The target is a Tox-MPTase4 domain-containing protein from Alphaproteobacteria.

Target sequence: MFYDANLGFRGSSIVKSGPAIFLEACGVGDIIDWPTSLDSEDAAELDRLRLDGHDVSRVGKKHLVSPSLDAVRATQLYRTLLHEIGHWRDWLEKVEMPSDQGEDYSTLYDRYFARPKSEREAFAHRYADNLRATLEKKGVIPFPRIEA

Starting minibinder sequence: MSKIYYGIFVKSEDGEKVLLLILKDLDLEIDPKEILEEYAKKILEAEGLKGLKVEAVPFREDDEDIEVEEL

Folding the sequences together gives this model.
């Protein structure tokens, strides 16, 4: 999730502020149940999880996703983080930069959120795919976990 | 034991922008500060944003007040 966030200590002034990305993860060894009847958005995400290296199997009427350390890292660090940075870039290009150049912030804000959520998500997915490919070509990803 | 979050902070040469990344469930990485800083820096360089300072700052879940507005 992409946010504008303020961090502070209890009863004190704000210490840190700015754009924030919140990533969620499941623990290694958890099993995630998915129904076999999926809408198109969920079906696409299941395919993306498979591409990230998750073991996706079909058991009866369910898809079971078995997270592993490498697959969870790929989802979080190599895809979801980049997707949220895509939202940040979209916001910068359509709201922050024009506002800094003198356009009315409230008008830009309203126009940004008038866009369908599906359009904003599609932009972020394209951004993440392109950036991931670039990082792979440069040898930036994959990178090892620090273990000790 | 409280979970530790990591905030990723980025400042331009003018000091105007801050990027905050919060990771939950840090069992995946045993001290991700240095890795997150290096990775974020390489991401920014791939976007043509060189010379930015990157800092990953740990927070405890129960020690921080976080106010958010979804964008």
């Amino acid at each position: 999730m992409f946010y504008d966030a303020n961090l502070g200590f209890r009863g004190s002034s704000i210490v840190k502020s700015g754009p924030a990305i919140f990533l969620e993860a499941c623990g290694v060894g958890d099993i995630i149940d998915w129904p076999t009847s999926l809408d198109s958005e969920d079906a696409a995400e299941l395919d993306r999880l498979r591409l990230d290296g998750h073991d996706v199997s079909r058991v009866g009427k369910k898809h079971l996703v078995s997270p592993s350390l490498d697959a969870v890292r790929a989802t979080q660090l190599y895809r979801t983080l980049l997707h949220e940075i895509g939202h940040w870039r979209d916001w910068l290009e359509k709201v922050e930069m024009p506002s800094d150049q003198g356009e009315d912030y409230s008008t830009l804000y309203d126009r940004y959120f008038a866009r369908p959520k599906s359009e904003r998500e599609a932009f972020a997915h394209r951004y993440a795919d392109n950036l991931r490919a670039t990082l792979e070509k440069k040898g930036v990803i994959p990178f090892p976990r620090i273990e000790a | 034991m409280s979970k530790i979050y990591y905030g990723i902070f980025v400042k331009s040469e003018d000091g105007e922008k801050v990027l905050l990344l919060i990771l939950k469930d840090l069992d995946l990485e045993i001290d991700p500060k240095e890795i997150l800083e290096e990775y974020a820096k390489k991401i920014l360089e791939a976007e043509g944003l060189k010379g930015l300072k990157v800092e990953a700052v740990p927070f405890r879940e129960d020690d921080e007040d976080i106010e958010v507005e979804e964008l």

All structures and binding outcomes here are computed predictions, and experiments might show something different.

## Candidate 1

Q: In your view, does Val18Glu/Glu64Gln make the binder stick better to the target?

A: No, predicted binding stays roughly where it was. Binder strand position 18 trades contact with target Ser17 for a salt bridge to Lys16, while loop residue Gln64 touches target Leu7 as well as Phe9. Only edits that bring an improvement are carried forward, so the starting design remains the current lead.

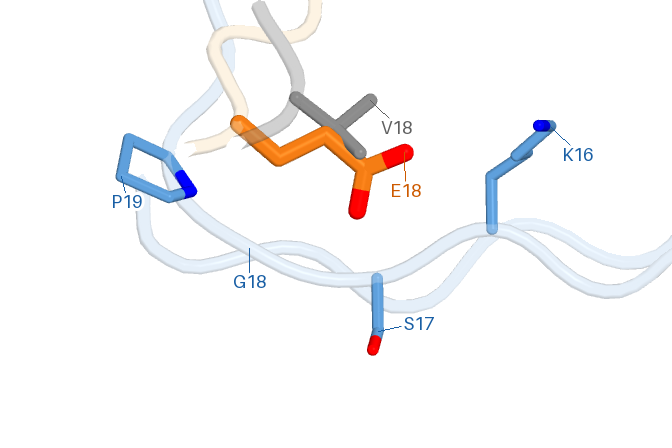
Val18Glu is shown near target Lys16 and Ser17, with the old side chain gray, the new one orange and target residues blue. Throughout, dashed lines are the polar contacts of just the one model drawn; only those that persist from model to model count as bonds in the text.

## Candidate 2

Q: Does Asp25Pro/Ile66Met help or hurt?

A: Neither, according to the prediction. Both edits lie in binder loops. Pro25 gives up a faint contact around target Ala25, and the longer Met66 reaches target Phe22 while keeping Leu7.

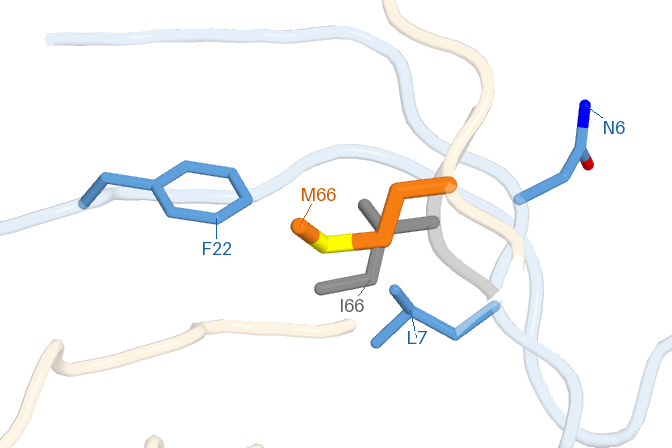
Ile66Met is shown with target Asn6, Leu7 and Phe22.

## Candidate 3

Q: Is it true that Lys24Ala/Phe59Asn would leave binding unaffected?

A: Yes, predicted binding is essentially unaffected. Binder position 24 only grazes the target before and after, and position 59 has no lasting contact either way, so these strand side chains probably have little to lose.

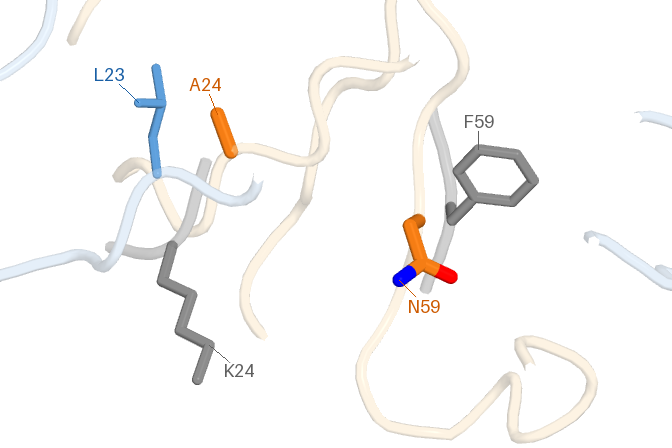
Lys24Ala/Phe59Asn is shown with target Leu23, the old binder overlaid on the new pose.

## Candidate 4

Q: Does Leu28Tyr/Lys42Gln improve complementarity at the interface?

A: No, modelled binding is unchanged. Binder loop position 28 loses its hydrophobic contacts with target Leu69 and Val72, suggesting that they are dispensable here. On the binder helix, Gln42 rests against target Val140 as lysine does.

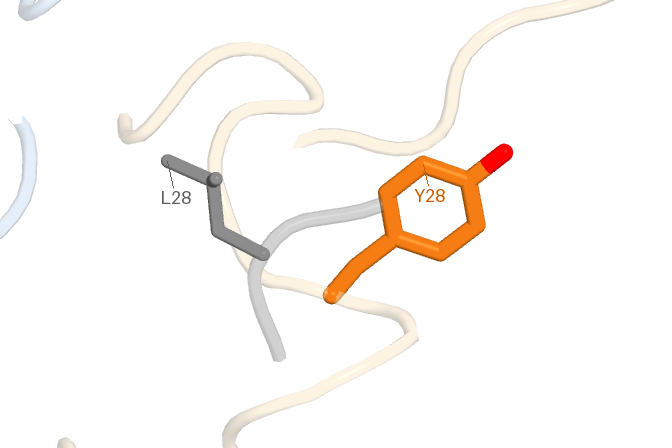
Leu28Tyr is shown with the old binder overlaid on the new pose and no target residue near enough to draw.

## Candidate 5

Q: After Tyr39His/Glu69Asp, does the binder hold the target more or less avidly?

A: Far less avidly, the prediction says. In the current lead, helix residue Tyr39 nestles among target Leu77, Leu81, Val140, Ile141 and Phe143 and hydrogen-bonds to the Leu77 backbone. Binder Glu69 pairs its backbone with target Asp4. The candidate cannot be placed reliably, so its contacts are unknown. The smaller, more polar histidine may suit that hydrophobic site poorly, though either edit could contribute.

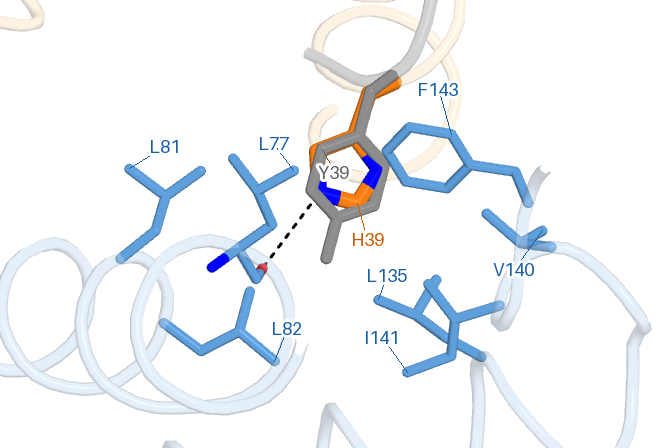
Tyr39His is shown among target Leu77, Leu81, Val140, Ile141 and Phe143.

## Candidate 6

Q: Would you expect Tyr39Ala/Glu69Phe to make the binder stick better?

A: No, it makes predicted binding far worse, and again no dependable bound structure emerges. Alanine has neither tyrosine's ring nor its hydroxyl. Since binder position 69 meets the target through its backbone, losing Tyr39 is the likelier cause, but the two edits are not tested apart.

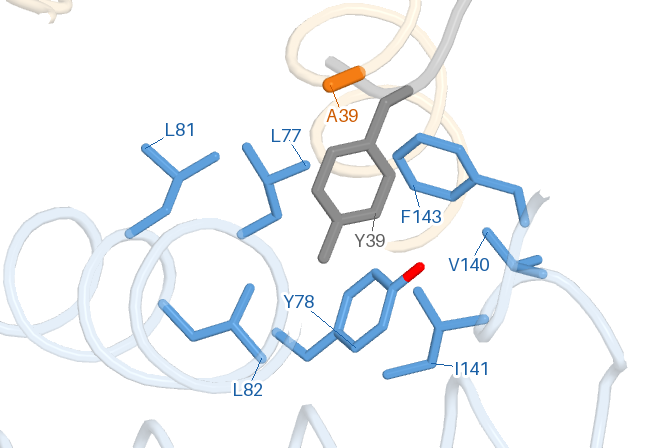
Tyr39Ala is shown among target Leu77, Tyr78, Leu81 and Phe143.

## Candidate 7

Q: Does Leu28Pro/Leu71Lys help or hurt?

A: Neither, as modelled. Binder position 28 again lets go of target Leu69 and Val72. At the end of the binder's tail, Lys71 loses target Tyr3 but keeps the backbone hydrogen bond to Phe2 and contacts with Phe2, Asp4 and Trp91. Lysine's long hydrocarbon stem may stand in for leucine.

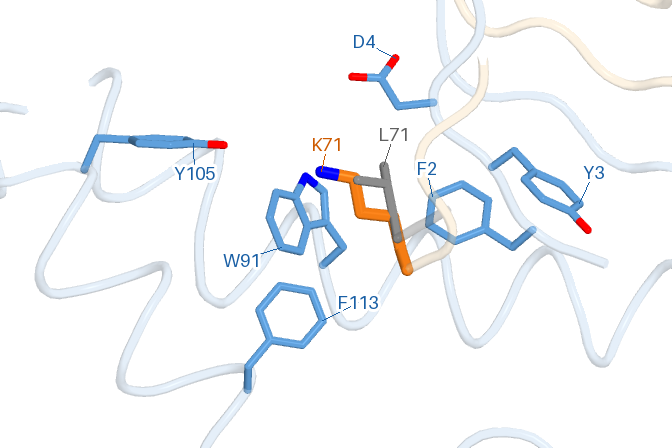
Leu71Lys is shown with target Phe2, Tyr3, Asp4 and Trp91.

## Candidate 8

Q: Is it true that Glu47Trp/Ile66Phe would leave binding unaffected?

A: No, binding is predicted to drop. In the current lead, helix residue Glu47 hydrogen-bonds to target Tyr127, and binder Ile66 touches target Leu7. The candidate's placement is too uncertain for contacts to explain the loss, though either bulky ring might crowd its site.

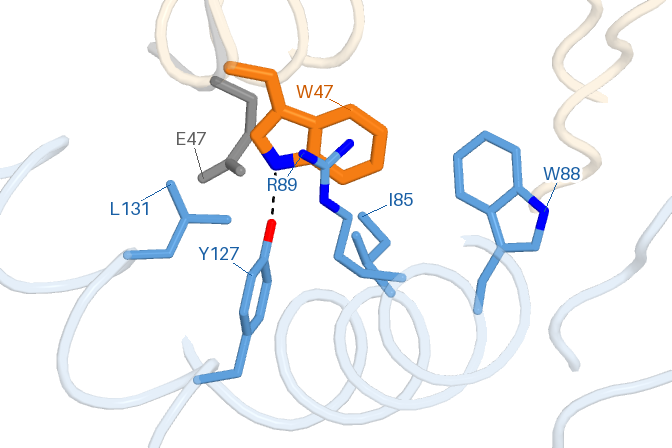
Glu47Trp is shown with target Ile85, Trp88, Arg89, Tyr127 and Leu131.

## Candidate 9

Q: Does Lys17Gly/Leu71Phe improve the fit to the target?

A: No, computed binding is unchanged. Binder loop position 17 has no persistent contact before or after. Phe71 keeps the same target partners as lysine at this position, including the backbone bond to Phe2, so the tail's tip seems to accept quite different side chains.

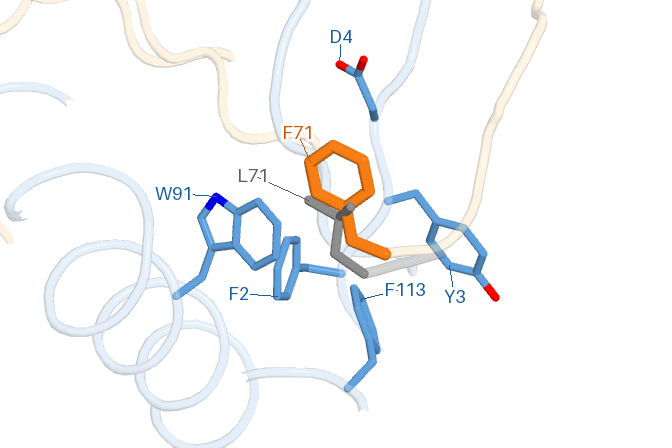
Leu71Phe is shown with target Phe2, Asp4 and Trp91.

## Candidate 10

Q: After Lys17Met/Ile35Ala, does the binder bind more or less avidly?

A: Apparently neither; predicted binding looks unchanged. Binder Met17 merely brushes target Lys16. Shortening helix residue 35 loses target Phe143 but retains Ile146, which suggests that a large side chain is optional there.

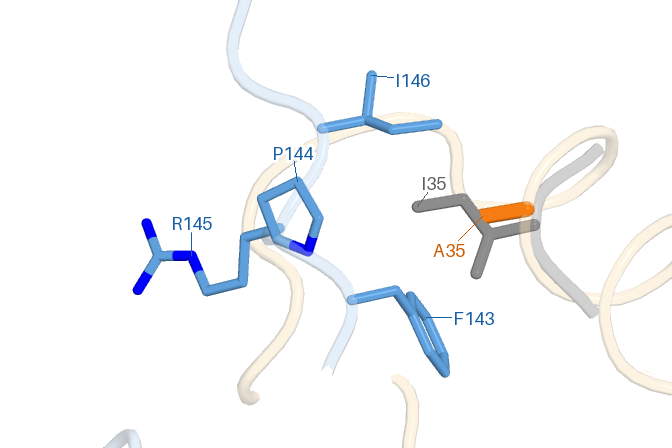
Ile35Ala is shown with target Phe143 and Ile146.

## Candidate 11

Q: Do you think Leu21Phe/Glu47Tyr makes the binder stick better?

A: No, it makes predicted binding worse. In the current lead, strand residue Leu21 sits against target Ile21, Leu23 and Leu81, and Glu47 bonds to target Tyr127. No trustworthy arrangement is found for the candidate. Both candidates with an aromatic residue at 47 fare poorly, hinting at a shape mismatch, but each also adds a phenylalanine elsewhere.

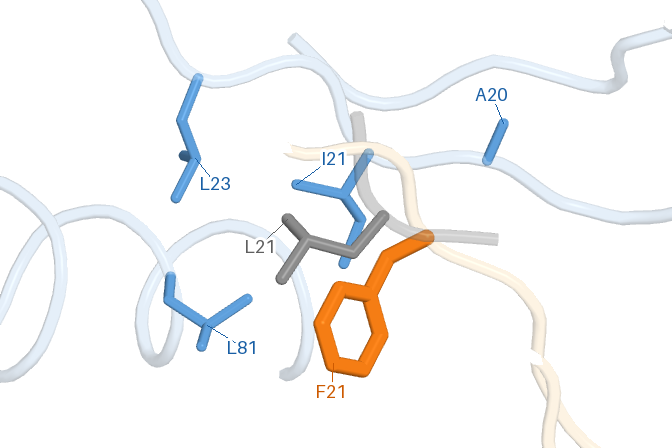
Leu21Phe is shown with target Ile21, Leu23 and Leu81.

## Candidate 12

Q: Does Val57Ile/Glu67Asn help or hurt?

A: Neither, in the prediction. Binder strand position 57 goes from no regular contact to skimming target Phe9. In the tail, Asn67 preserves the backbone hydrogen bond with target Asn6, an interaction that needs no particular side chain.

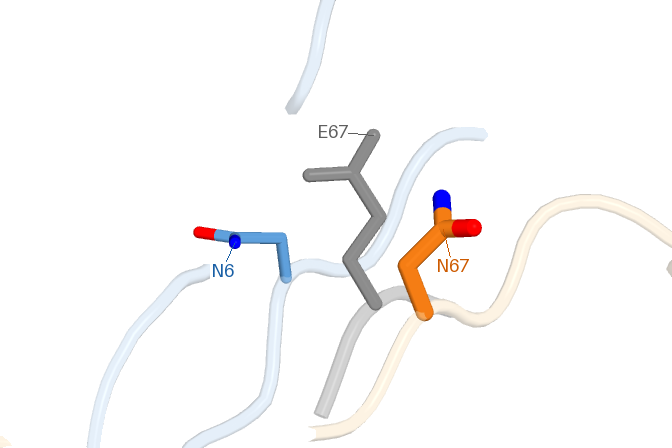
Glu67Asn is shown beside target Asn6.

## Candidate 13

Q: Is it true that Leu23Ala/Ile66Val would leave binding unaffected?

A: Yes, it is expected to stay essentially the same. Binder strand residue Ala23 no longer reaches target Leu23, while Val66 still meets target Leu7. The trimmed atoms appear to contribute little.

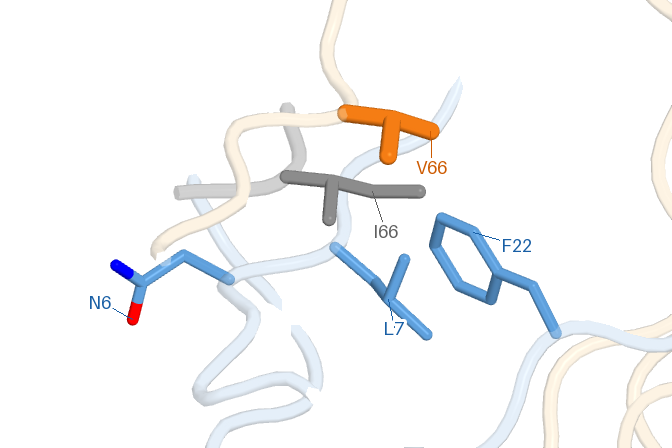
Ile66Val is shown with target Asn6, Leu7 and Phe22.

## Candidate 14

Q: Does Val18Leu/Glu47Met improve complementarity at the interface?

A: Yes, predicted binding improves, and this becomes the current lead. Binder Met47 gives up glutamate's hydrogen bond to target Tyr127 but lies against Ile85, Trp88, Arg89, Tyr127 and Leu131, and its backbone bonds to Arg89. A flexible, nonpolar chain plausibly suits this largely hydrophobic helical surface better than a charge or a rigid ring. Binder position 18 also shifts from target Ser17 to Ile21 and Trp88, so neither edit can take sole credit.

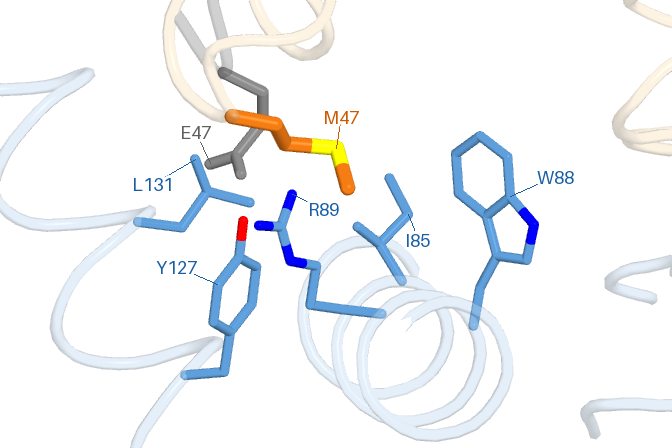
Glu47Met is shown with target Ile85, Trp88, Arg89, Tyr127 and Leu131.

## Candidate 15

Q: After Leu21Val/Glu29Asn, does the binder bind more or less avidly?

A: More avidly, it seems from the prediction, and both edits join the current lead. Binder position 21 switches its packing from target Phe22 to Ile21 and Leu81, and nearby binder residues 20 and 24 gain backbone bonds to target Pro19 and Leu23. Valine favors strand geometry and may help the two strands pair. Loop residue Asn29 only grazes target Arg145, where Glu29 has no stable contact, but it may also contribute.

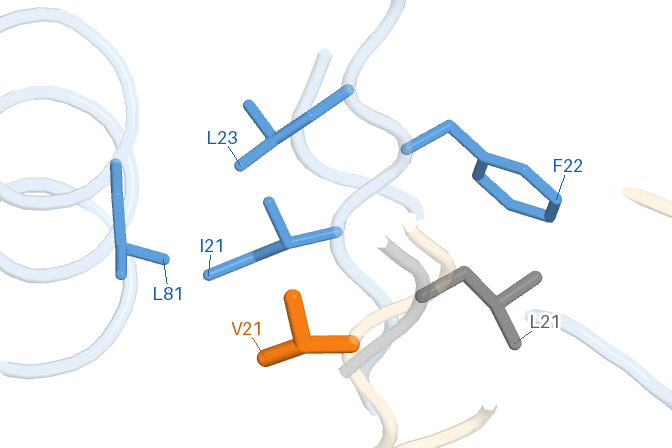
Leu21Val is shown with target Ile21, Phe22, Leu23 and Leu81.

## Candidate 16

Q: In your view, does Leu20Trp/Leu71Gln make the binder stick better?

A: No, it makes modelled binding worse. Binder Trp20 keeps the strand's backbone bonds and its contact with target Leu7, adding Phe9, Lys16 and Ala20. However, Gln71 loses leucine's hold on target Phe2, Tyr3, Asp4, Trp91 and Phe113, and neighboring tail contacts disappear too. The loosened tail may outweigh the gains, or tryptophan may itself fit awkwardly.

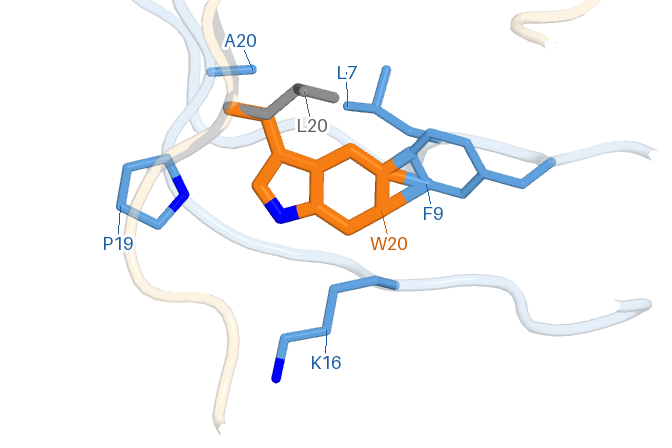
Leu20Trp is shown with target Leu7, Phe9, Lys16 and Ala20.

## Candidate 17

Q: Does Ile35Trp/Tyr39Met help or hurt?

A: It hurts predicted binding. Binder Trp35 keeps target Phe143 and Ile146 and adds a hydrogen bond to the Pro144 backbone. Met39 retains only target Phe143, losing Leu77, Val140, Ile141 and tyrosine's hydrogen bond. That loss is the likelier explanation, since every candidate replacing Tyr39 falls behind, although always with a second edit.

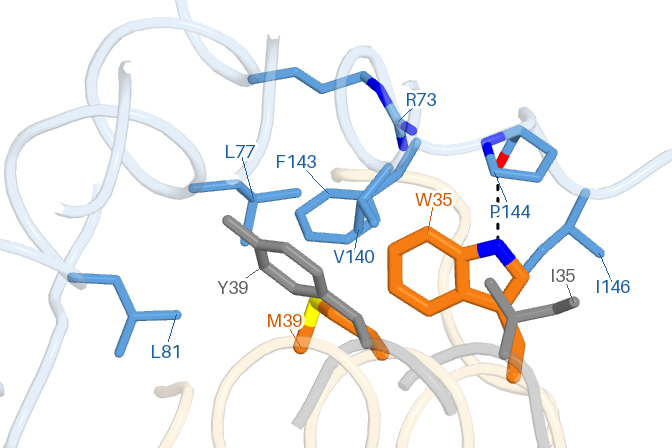
Ile35Trp/Tyr39Met is shown with target Leu77, Val140, Phe143, Pro144 and Ile146.

## Candidate 18

Q: Is it true that Lys17Ile/Lys24Glu would leave binding unaffected?

A: No, binding is predicted to rise, and this becomes the current lead. Binder Glu24 keeps its backbone pairing with target Leu23 and adds a hydrogen bond to the Ala25 backbone, while its own backbone bonds to target Gln76. These bonds may secure the end of the strand. Simple charge attraction is an unlikely reason, since the adjacent target residue 24 is also glutamate. Binder Ile17 loses lysine's bond to target Ser17 and scarcely reaches Lys16, so its share is unclear.

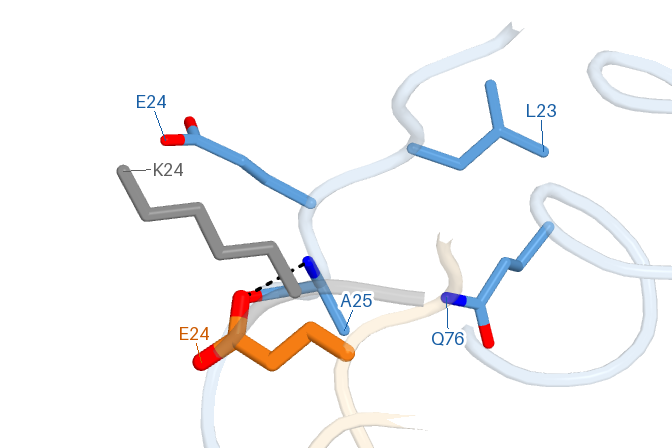
Lys24Glu is shown with target Leu23, Glu24, Ala25 and Gln76.

## Candidate 19

Q: Does Ile43Leu/Glu69Lys improve the fit to the target?

A: No, computed binding is unchanged, and the current lead stands. On the binder helix, Leu43 keeps target Leu82 and Ile85 and adds Leu131. Tail position 69 goes from glancing contacts to a backbone bond with target Asn6. Extra contacts alone do not guarantee a gain.

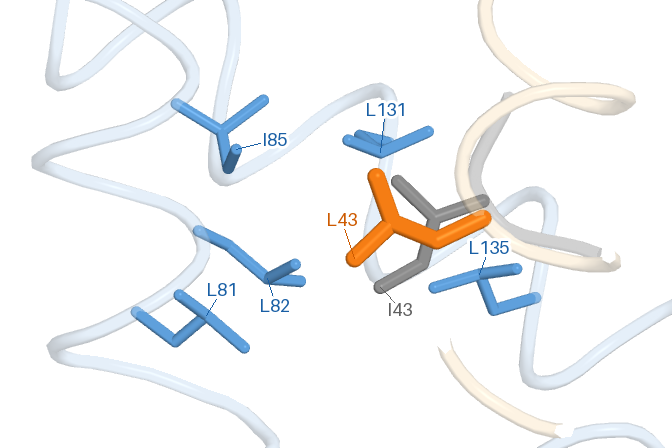
Ile43Leu is shown with target Leu82, Ile85 and Leu131.

## The resulting design

The best design is candidate 18, which carries Lys17Ile/Val18Leu/Leu21Val/Lys24Glu/Glu29Asn/Glu47Met and is predicted to bind far better than the starting design.

Final sequence: MSKIYYGIFVKSEDGEILLLVILEDLDLNIDPKEILEEYAKKILEAMGLKGLKVEAVPFREDDEDIEVEEL

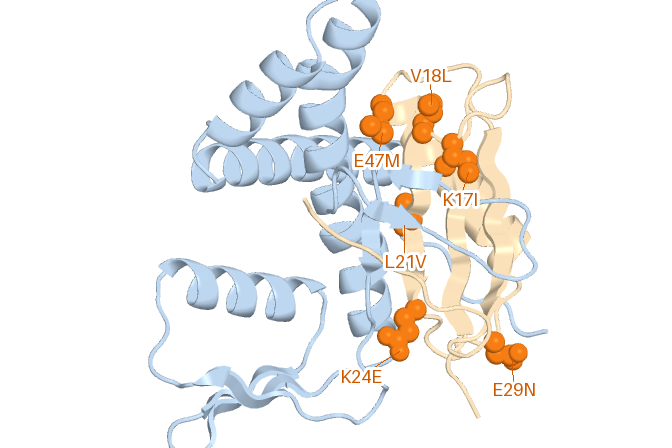
The whole final complex is shown with the target pale blue, the binder pale orange and side chains that differ from the start as orange spheres.

## What this target wants

The predictions favor a binder that pairs a strand with target residues 19 to 23 and lays a helix on the nearby hydrophobic surface. Along the binder strand, positions 20, 22 and 24 supply backbone hydrogen bonds. The favored side chains are leucine at 18 and 20, compact valine at 21 and hydrogen-bonding glutamate at 24.

On the binder helix, the predictions favor tyrosine at 39, which offers both a ring for the site around target Phe143 and a hydrogen bond to Leu77. They also favor an aliphatic residue at 43 and flexible, nonpolar methionine at 47, facing target Ile85, Trp88 and Tyr127. Binder positions 23, 28, 42 and 67 appear tolerant, and position 71 stays attached as leucine, lysine or phenylalanine.

The predictions argue against replacing binder Tyr39, placing aromatic rings at 21 or 47, and combining Trp20 with Gln71. Because every edit comes paired with another, each of these single-position preferences remains an inference.